The target is a DUF985 domain-containing protein from Actinomycetota.

Target sequence: MYQFNADDLTDPAALGMQPHPEGGWYVEHYRNPQDVATPNGPRGLATAISFLLQPGQESAWHRVRSDELWFWQGGGPLELDLGGDGARPGDATTYTLGLGGQLLVPANVWQAARPAGDETVIVGCVVTPGFDFADFELA

Starting binder sequence: SNMTRKELLQEAMVLVREAHRGPDEPGTESSKRRTAKLREVVDKLEARGGAKQKKRLANVRAMLADLEAAQ

In silico complex, binder last:
């Protein structure tokens, strides 16, 4: 079981998280070992991470060749932008994700995210078929 | 010859994960080599991405400083 204490959001390393070079903190705590065939090769059935953004941090515009579900888990509200599935991010549609919220980012849809205010945000992110850097593209 | 921004990001994420999971004791040749490589990759990412990339890398730089001090 993975569980964080909301009072520990000021120290993500103490939560077992590692810093992300594009901003924020993450830890992978689930990777299904069964493979499914994809156009880019075999992938696990699903992966799951916890992802944390402190005020002023962001997840830069990117897309993944798999569906990604975002689940709000704590802290403040998150802004998540979807920019369509064109060659570049298009006009963004902004969603605010808070208590009880979840959002599907369909495969190949451009996404970006940041805390909506001055509070740290922690979310769960499930990618299916499972995450692989071969499927990851930056704007 | 030069790595792309995507390749540098992928390398940085691998190096951060390995440093976080602690495969080697500080001061070993493998730990020193891995730490020096992470410094190189972070510097290249900052050089290409400007002020926004420096801000995004602040947490990785803090981790890197701790790793360097431990060598």
């Amino acid at each position: 079981m993975y569980q964080f204490n909301a009072d520990d959001l000021t120290d993500p390393a103490a939560l077992g998280m590692q810093p992300h070079p594009e901003g924020g903190w993450y830890v992978e705590h689930y990777r299904n070992p069964q493979d499914v065939a994809t156009p880019n090769g075999p992938r696990g059935l699903a992966t799951a991470i916890s992802f944390l953004l402190q005020p002023g941090q962001e997840s830069a515009w990117h897309r993944v060749r798999s569906d990604e579900l975002w689940f709000w888990q704590g802290g403040g509200p998150l802004e998540l932008d979807l920019g369509g599935d064109g060659a570049r991010p298009g006009d963004a549609t902004t969603y605010t994700l808070g208590l009880g919220g979840q959002l599907l980012v369909p495969a190949n849809v451009w996404q970006a995210a940041r805390p909506a205010g001055d509070e740290t945000v922690i979310v769960g992110c499930v990618v299916t078929p499972g995450f692989d850097f071969a499927d990851f593209e930056l704007a | 010859s030069n790595m792309t921004r995507k390749e540098l990001l992928q390398e940085a994420m691998v190096l951060v994960r390995e440093a976080h999971r602690g495969p080697d004791e500080p001061g070993t040749e493998s730990s020193k080599r891995r730490t020096a490589k992470l410094r190189e990759v972070v510097d290249k990412l900052e050089a290409r991405g400007g002020a926004k990339q420096k801000k995004r890398l602040a947490n990785v730089r803090a981790m890197l400083a701790d790793l360097e001090a431990a060598q």

All structures and binding effects here are model predictions, and experiments might show otherwise.

What the binder mutation p.Met63Phe produces is far weaker predicted binding. Met63, on helix 3, rests against target Pro19. A rigid ring may fit there less easily than flexible methionine, but the variant cannot be placed reliably on the target. The starting design remains the current lead.

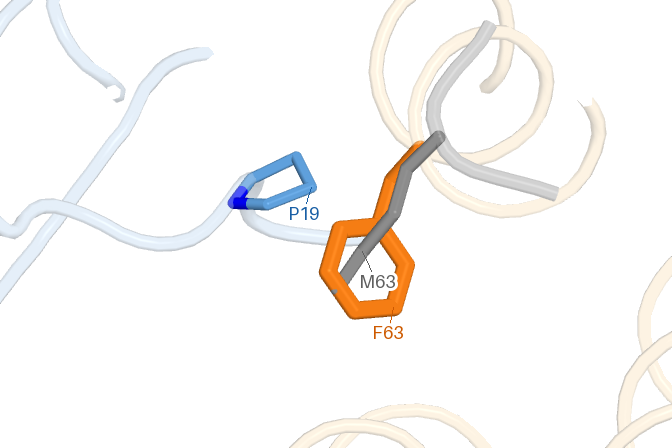
Close-up of p.Met63Phe overlaid on the earlier pose, with the old side chain gray, the new one orange and target Pro19 blue. Throughout, dashed lines are the polar contacts of just the one model drawn; the discussion ignores those that don't recur across predictions.

For p.Leu9Tyr, p.Gln10Met, p.Met13Phe and p.Gln53Pro together, the predicted change in binding is a large decrease. On helix 1, Leu9, Gln10 and Met13 cover a patch including target Pro21 and Phe133, while binder Gln53 hydrogen-bonds to the Pro21 backbone. No dependable pose emerges; the rings may crowd the patch, or proline may distort helix 3.

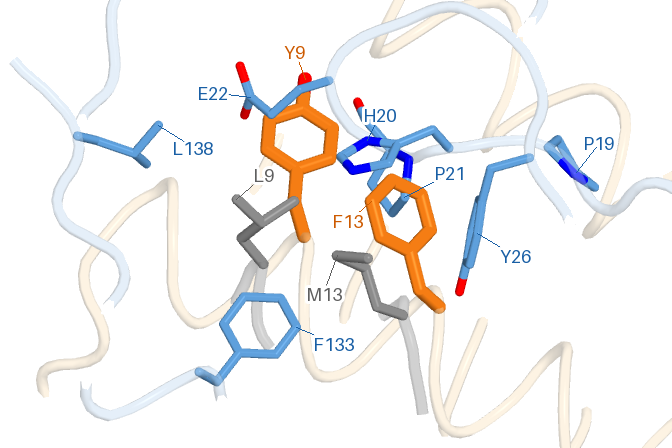
Mutations p.Met13Phe and p.Leu9Tyr, overlaid on the earlier pose near target Pro21, Phe133 and Leu138.

Introduced into the binder, p.Leu9Met, p.Met13Glu, p.Arg21Thr and p.Arg56Lys severely compromise predicted affinity, leaving the complex uncertain. Glu13 would put a charge where methionine meets the nonpolar target residues Pro21 and Phe133, and lysine may not reproduce the salt bridges from Arg56 to target Glu22 and Glu58. Binder Arg21 has only a marginal contact to lose.

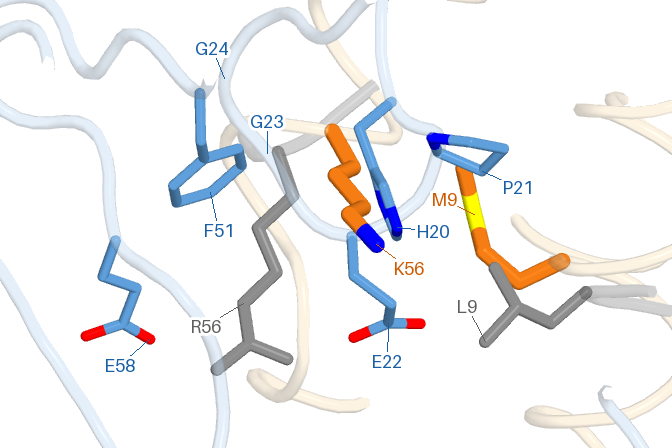
Mutations p.Arg56Lys and p.Leu9Met, overlaid on the earlier pose near target Pro21, Glu22 and Glu58.

With p.Ala12Leu, p.Val16Ile, p.Arg17Glu and p.Met63Phe applied, predicted binding is enhanced, and this variant becomes the current lead. Ile16 keeps valine's contacts with target Gln18 and Pro19, and Phe63 lies against that proline, a common partner for aromatic rings. Leu12 loses steady contact with target Pro21, and Glu17 only brushes the surface. Since Phe63 alone is unfavorable, its effect seems to depend on the accompanying mutations, and none can take individual credit.

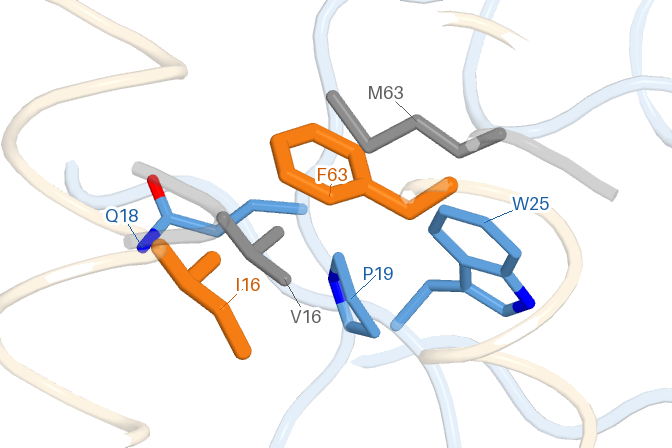
Mutations p.Val16Ile and p.Met63Phe beside target Gln18, Pro19 and Trp25.

What p.Lys6Leu, p.Leu9Tyr, p.Arg56Asn and p.Phe63Lys produce is much weaker modelled binding than the current lead's. In the lead, Leu9 meets target Phe133 and Leu138, Arg56 stretches across target Pro21, Glu22, Ala60 and Leu138, and Phe63 covers target Pro19. The mutations plausibly disturb all these patches, though there is no trustworthy pose to check.

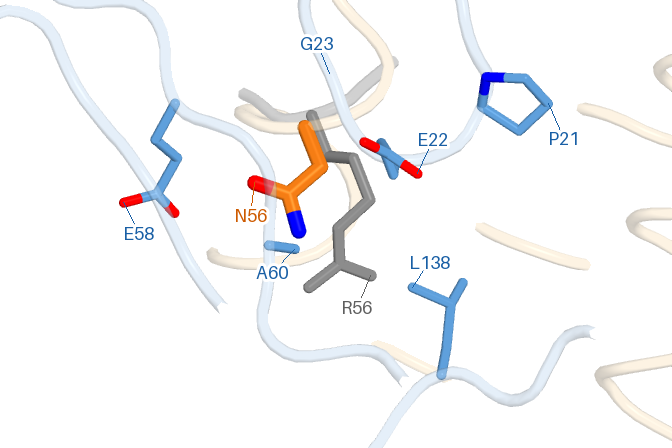
Mutation p.Arg56Asn with target Pro21, Glu22, Ala60 and Leu138.

The computed change in binding for p.Met13Val with p.Arg56Val is an increase, and both are carried forward. Val13 retains target Pro21 and Phe133, and Val56 retains target Glu22 and Ala60, so compact side chains appear sufficient. Binder Asn59 also trades hydrogen bonds with target Trp25 and Gln57 for one to the target His20 backbone, perhaps because helix 3 can settle differently.

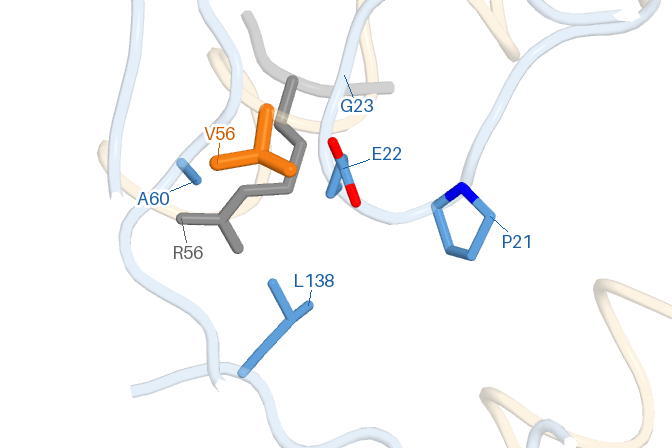
Mutation p.Arg56Val among target Pro21, Glu22, Ala60 and Leu138.

Introduced together, p.Lys6Asp, p.Leu9Ile, p.Ile16Leu and p.Asn59Gly give a far poorer predicted affinity. Asp6 loses lysine's hydrogen bond to the target Ala134 backbone, Ile9 loses target Phe133, and Leu16 loses target Gln18. Gly59 has no side chain to bond to the backbone of target His20 and Gly24, and glycine also tends to destabilize helices.

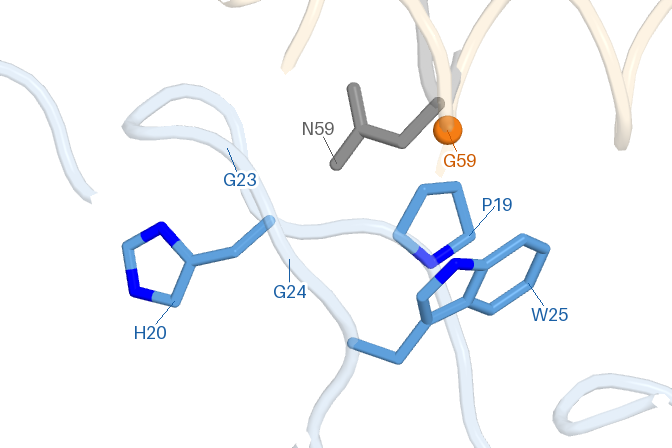
Mutation p.Asn59Gly beside target Pro19, His20, Gly23, Gly24 and Trp25.

With p.Lys6Val, p.Leu12Val, p.Val13Met and p.Val56Tyr applied, binding is expected to fall sharply. Val6 cannot make lysine's side-chain hydrogen bond, and tyrosine may be too broad for the spot Val56 occupies against target Glu22 and Ala60. Met13 also reverses part of the previous gain. The binder's placement is uncertain, so these remain inferences.

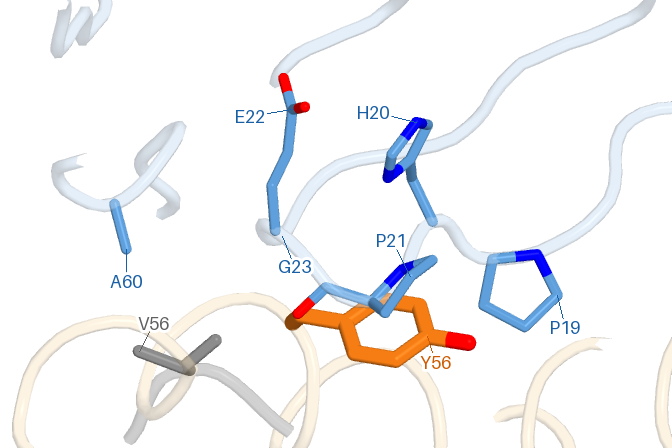
Mutation p.Val56Tyr, overlaid on the earlier pose near target Glu22 and Ala60.

The combination of p.Gln10Asp, p.His20Asp, p.Asn59Gly and p.Leu67Phe produces far weaker predicted binding, and the pose shifts. Asp10 loses target Phe133, while Asp20 keeps target Gln18 but lacks histidine's hydrogen bond to the target Gly16 backbone. Gly59 again gives up asparagine's bonds, and Phe67 finds no lasting contact. Losing backbone anchors on both helices could explain the shift.

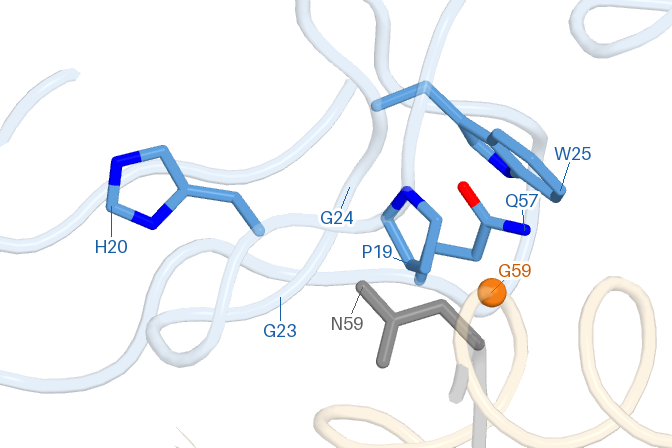
Mutation p.Asn59Gly with target Pro19, His20, Gly24, Trp25 and Gln57.

For p.Leu9Ile, p.Ile16Val, p.Gln53Asn and p.Asn59Glu, the modelled change in binding is a steep decrease, with no reliable pose. Glu59 is a reasonable suspect: it is longer than asparagine, and its carboxylate cannot donate hydrogen bonds to the target backbone. Val16 also offers less surface to target Gln18 and Pro19.

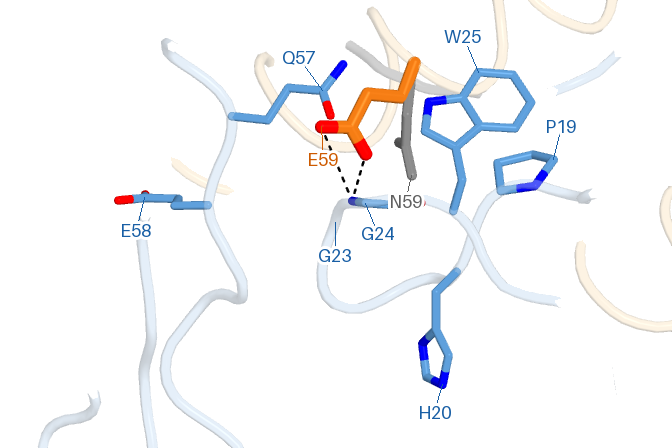
Mutation p.Asn59Glu near target His20, Gly24, Trp25 and Glu58.

Placed in the current lead, p.Arg5Trp and p.Phe63Pro badly compromise predicted affinity. Arg5 hydrogen-bonds to the backbone of target Ala139, and Phe63 sits against target Pro19 and Trp25. The variant's pose is unresolved, but both contacts are probably disrupted, and proline may kink helix 3.

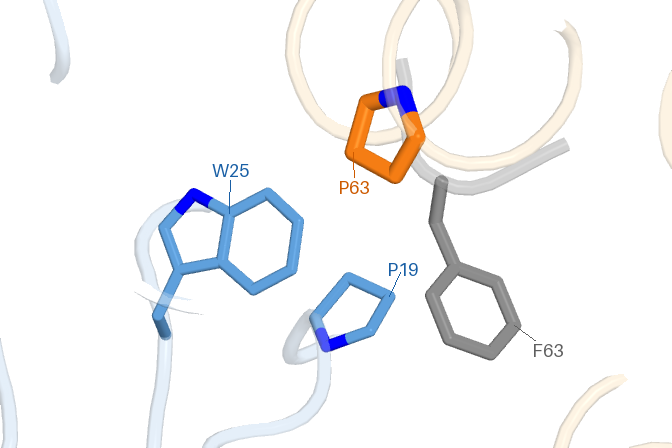
Mutation p.Phe63Pro, overlaid on the earlier pose near target Pro19 and Trp25.

With p.Leu57Val alone, predicted binding is greatly reduced and no convincing complex forms. Leu57 only grazes target Pro21, so the contacts do not explain this. Leucine may instead support helix 3 in a way that shorter, β-branched valine cannot.

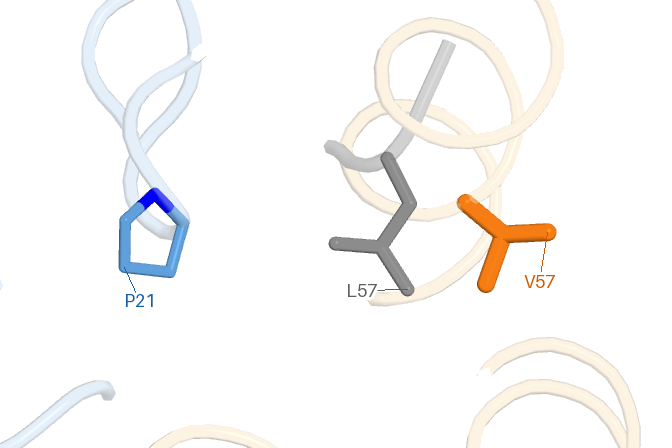
Mutation p.Leu57Val, overlaid on the earlier pose near target Pro21.

What p.Leu9Lys, p.Val13Ile, p.Glu17Leu and p.Val60Ile produce is much weaker computed binding. Lys9 would bring a charge to target Phe133 and Leu138, and Leu17 cannot keep glutamate's hydrogen bond to target Gln18. The isoleucines might also overfill the places where valines meet target Pro21 and Pro19, though the pose is too uncertain to tell.

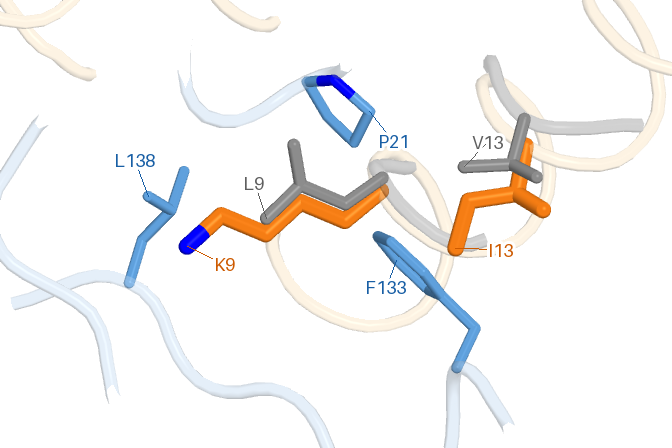
Mutations p.Val13Ile and p.Leu9Lys, overlaid on the earlier pose near target Pro21, Phe133 and Leu138.

The predicted change in binding for p.Arg5Glu, p.Gln10Val, p.Leu12His and p.Glu17His is a large decrease. All lie on helix 1, where Arg5 bonds to target Ala139, Gln10 touches target Phe133 and Glu17 bonds to target Gln18. His12 would also put a polar ring near target Pro21. Without a credible pose, the cause stays open.

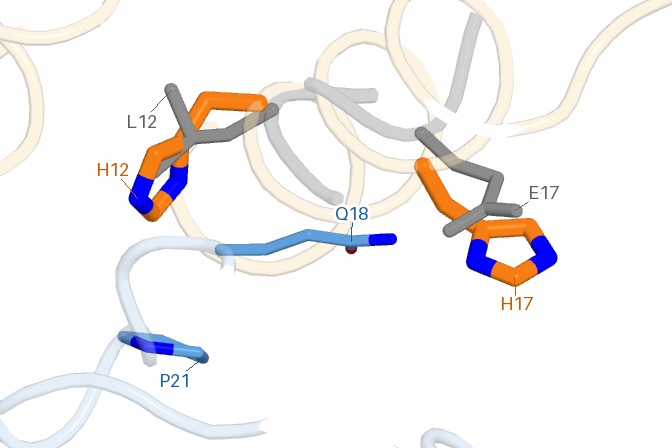
Mutations p.Glu17His and p.Leu12His beside target Gln18 and Pro21.

Introduced into helix 3, p.Gln53Met improves predicted affinity and joins the current lead. Both side chains merely skim target Leu138, so direct contact explains little, although methionine may suit that nonpolar neighbor better. Elsewhere, binder Lys55 gains a salt bridge to target Glu58 and binder Lys6 reaches target Phe133. Against that, binder Lys52 nears the like-charged target Arg88, and binder Asn59 loses contacts, including its bond to target His20.

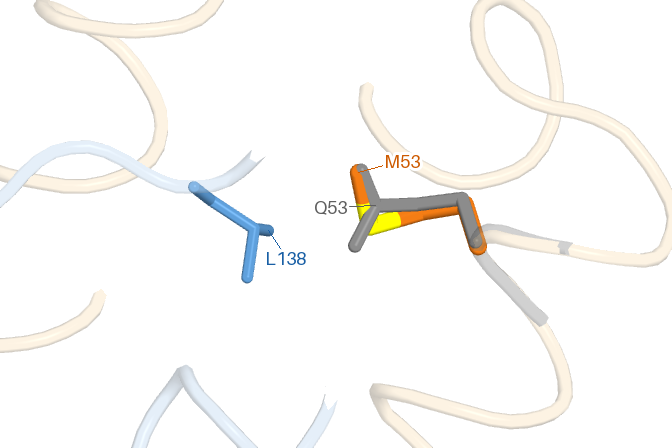
Mutation p.Gln53Met beside target Leu138.

With p.Leu9Ile, p.Pro23Ala, p.Leu38Met and p.Asp43Glu applied, modelled binding is enhanced, and all are kept. Where Leu9 touches target Phe133, Ile9 engages target Pro21, Phe136 and Leu138, and binder His20 gains a hydrogen bond to target Gln18. The other mutations, in a loop and helix 2, make no persistent target contact but could act through the fold. Ile9 is the tempting explanation, yet it is never tested alone and also occurs in two unfavorable combinations.

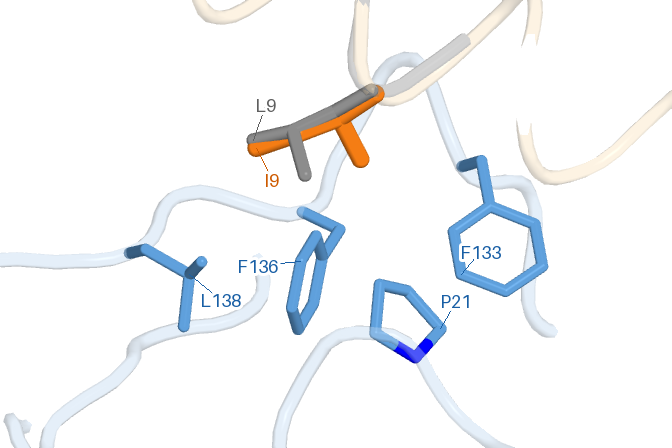
Mutation p.Leu9Ile among target Pro21, Phe133, Phe136 and Leu138.

What p.Lys55Tyr produces is far weaker predicted binding. On helix 3 of the current lead, Lys55 lightly touches target Gly56 and Glu58; tyrosine bonds to the Gly56 backbone and leans on Glu58. Meanwhile binder Asn59, which in the lead has regained target Pro19, His20 and Gly23, leaves them for target Gln57. That trade may be costly, but the same losses accompany the favorable p.Gln53Met, so they cannot be the whole explanation.

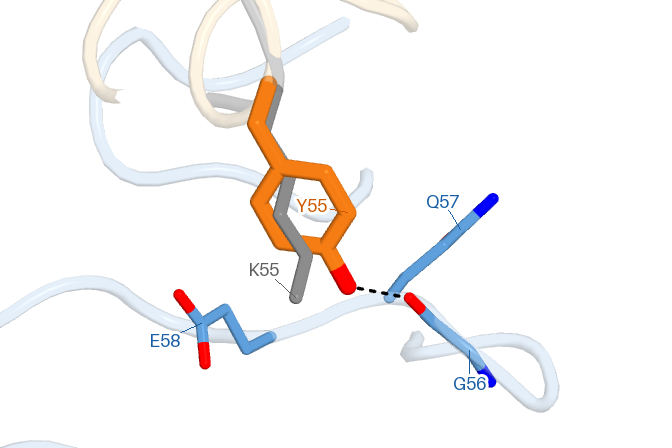
Mutation p.Lys55Tyr with target Gly56, Gln57 and Glu58.

For p.Lys55His, the computed change in binding is a decrease, milder than with tyrosine. His55 rests on target Glu58, and binder Asn59 loses the same contacts, bonding instead to target Trp25 and Gln57. A flexible, positive lysine may suit this acidic edge better than either ring.

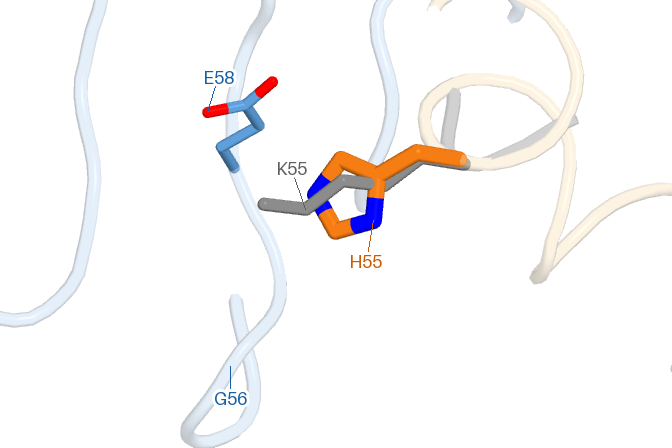
Mutation p.Lys55His with target Gly56 and Glu58.

The best design overall carries p.Leu9Ile, p.Ala12Leu, p.Met13Val, p.Val16Ile, p.Arg17Glu, p.Pro23Ala, p.Leu38Met, p.Asp43Glu, p.Gln53Met, p.Arg56Val and p.Met63Phe. It is predicted to bind far better than the start, with a confidently modelled interface.

Final binder sequence: SNMTRKELIQELVVLIEEAHRGADEPGTESSKRRTAKMREVVEKLEARGGAKMKKVLANVRAFLADLEAAQ

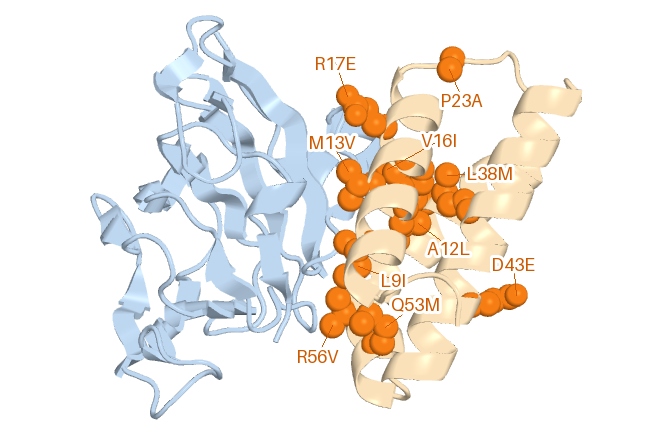
The whole final complex, with the target pale blue, the binder pale orange and side chains that differ from the start as orange spheres.

The predictions favor a binder that covers target Pro19, Pro21, Phe133, Phe136 and Leu138 with mostly modest nonpolar side chains. Helix 1 supplies Ile9, Val13 and Ile16. Helix 3 supplies Val60 over target Pro19, a compact Val56 beside target Glu22 and Ala60, and, given suitable neighbors, an aromatic Phe63 against target Pro19 and Trp25. Around this core, the favored design uses hydrogen-bond donors to reach the target backbone: Arg5 to Leu138 and Ala139, Lys6 to Ala134, binder His20 to Gly16, and Asn59 to target His20 and Gly24. Binder Met53, Lys55 and Leu57 are preferred despite little direct contact.

Single mutations argue most clearly against tyrosine or histidine at binder position 55 and valine at 57. Less certainly, because they come in combinations, the predictions disfavor charges or aromatic rings at 9 and 13, tyrosine at 56, glycine or glutamate at 59, and proline within helix 3.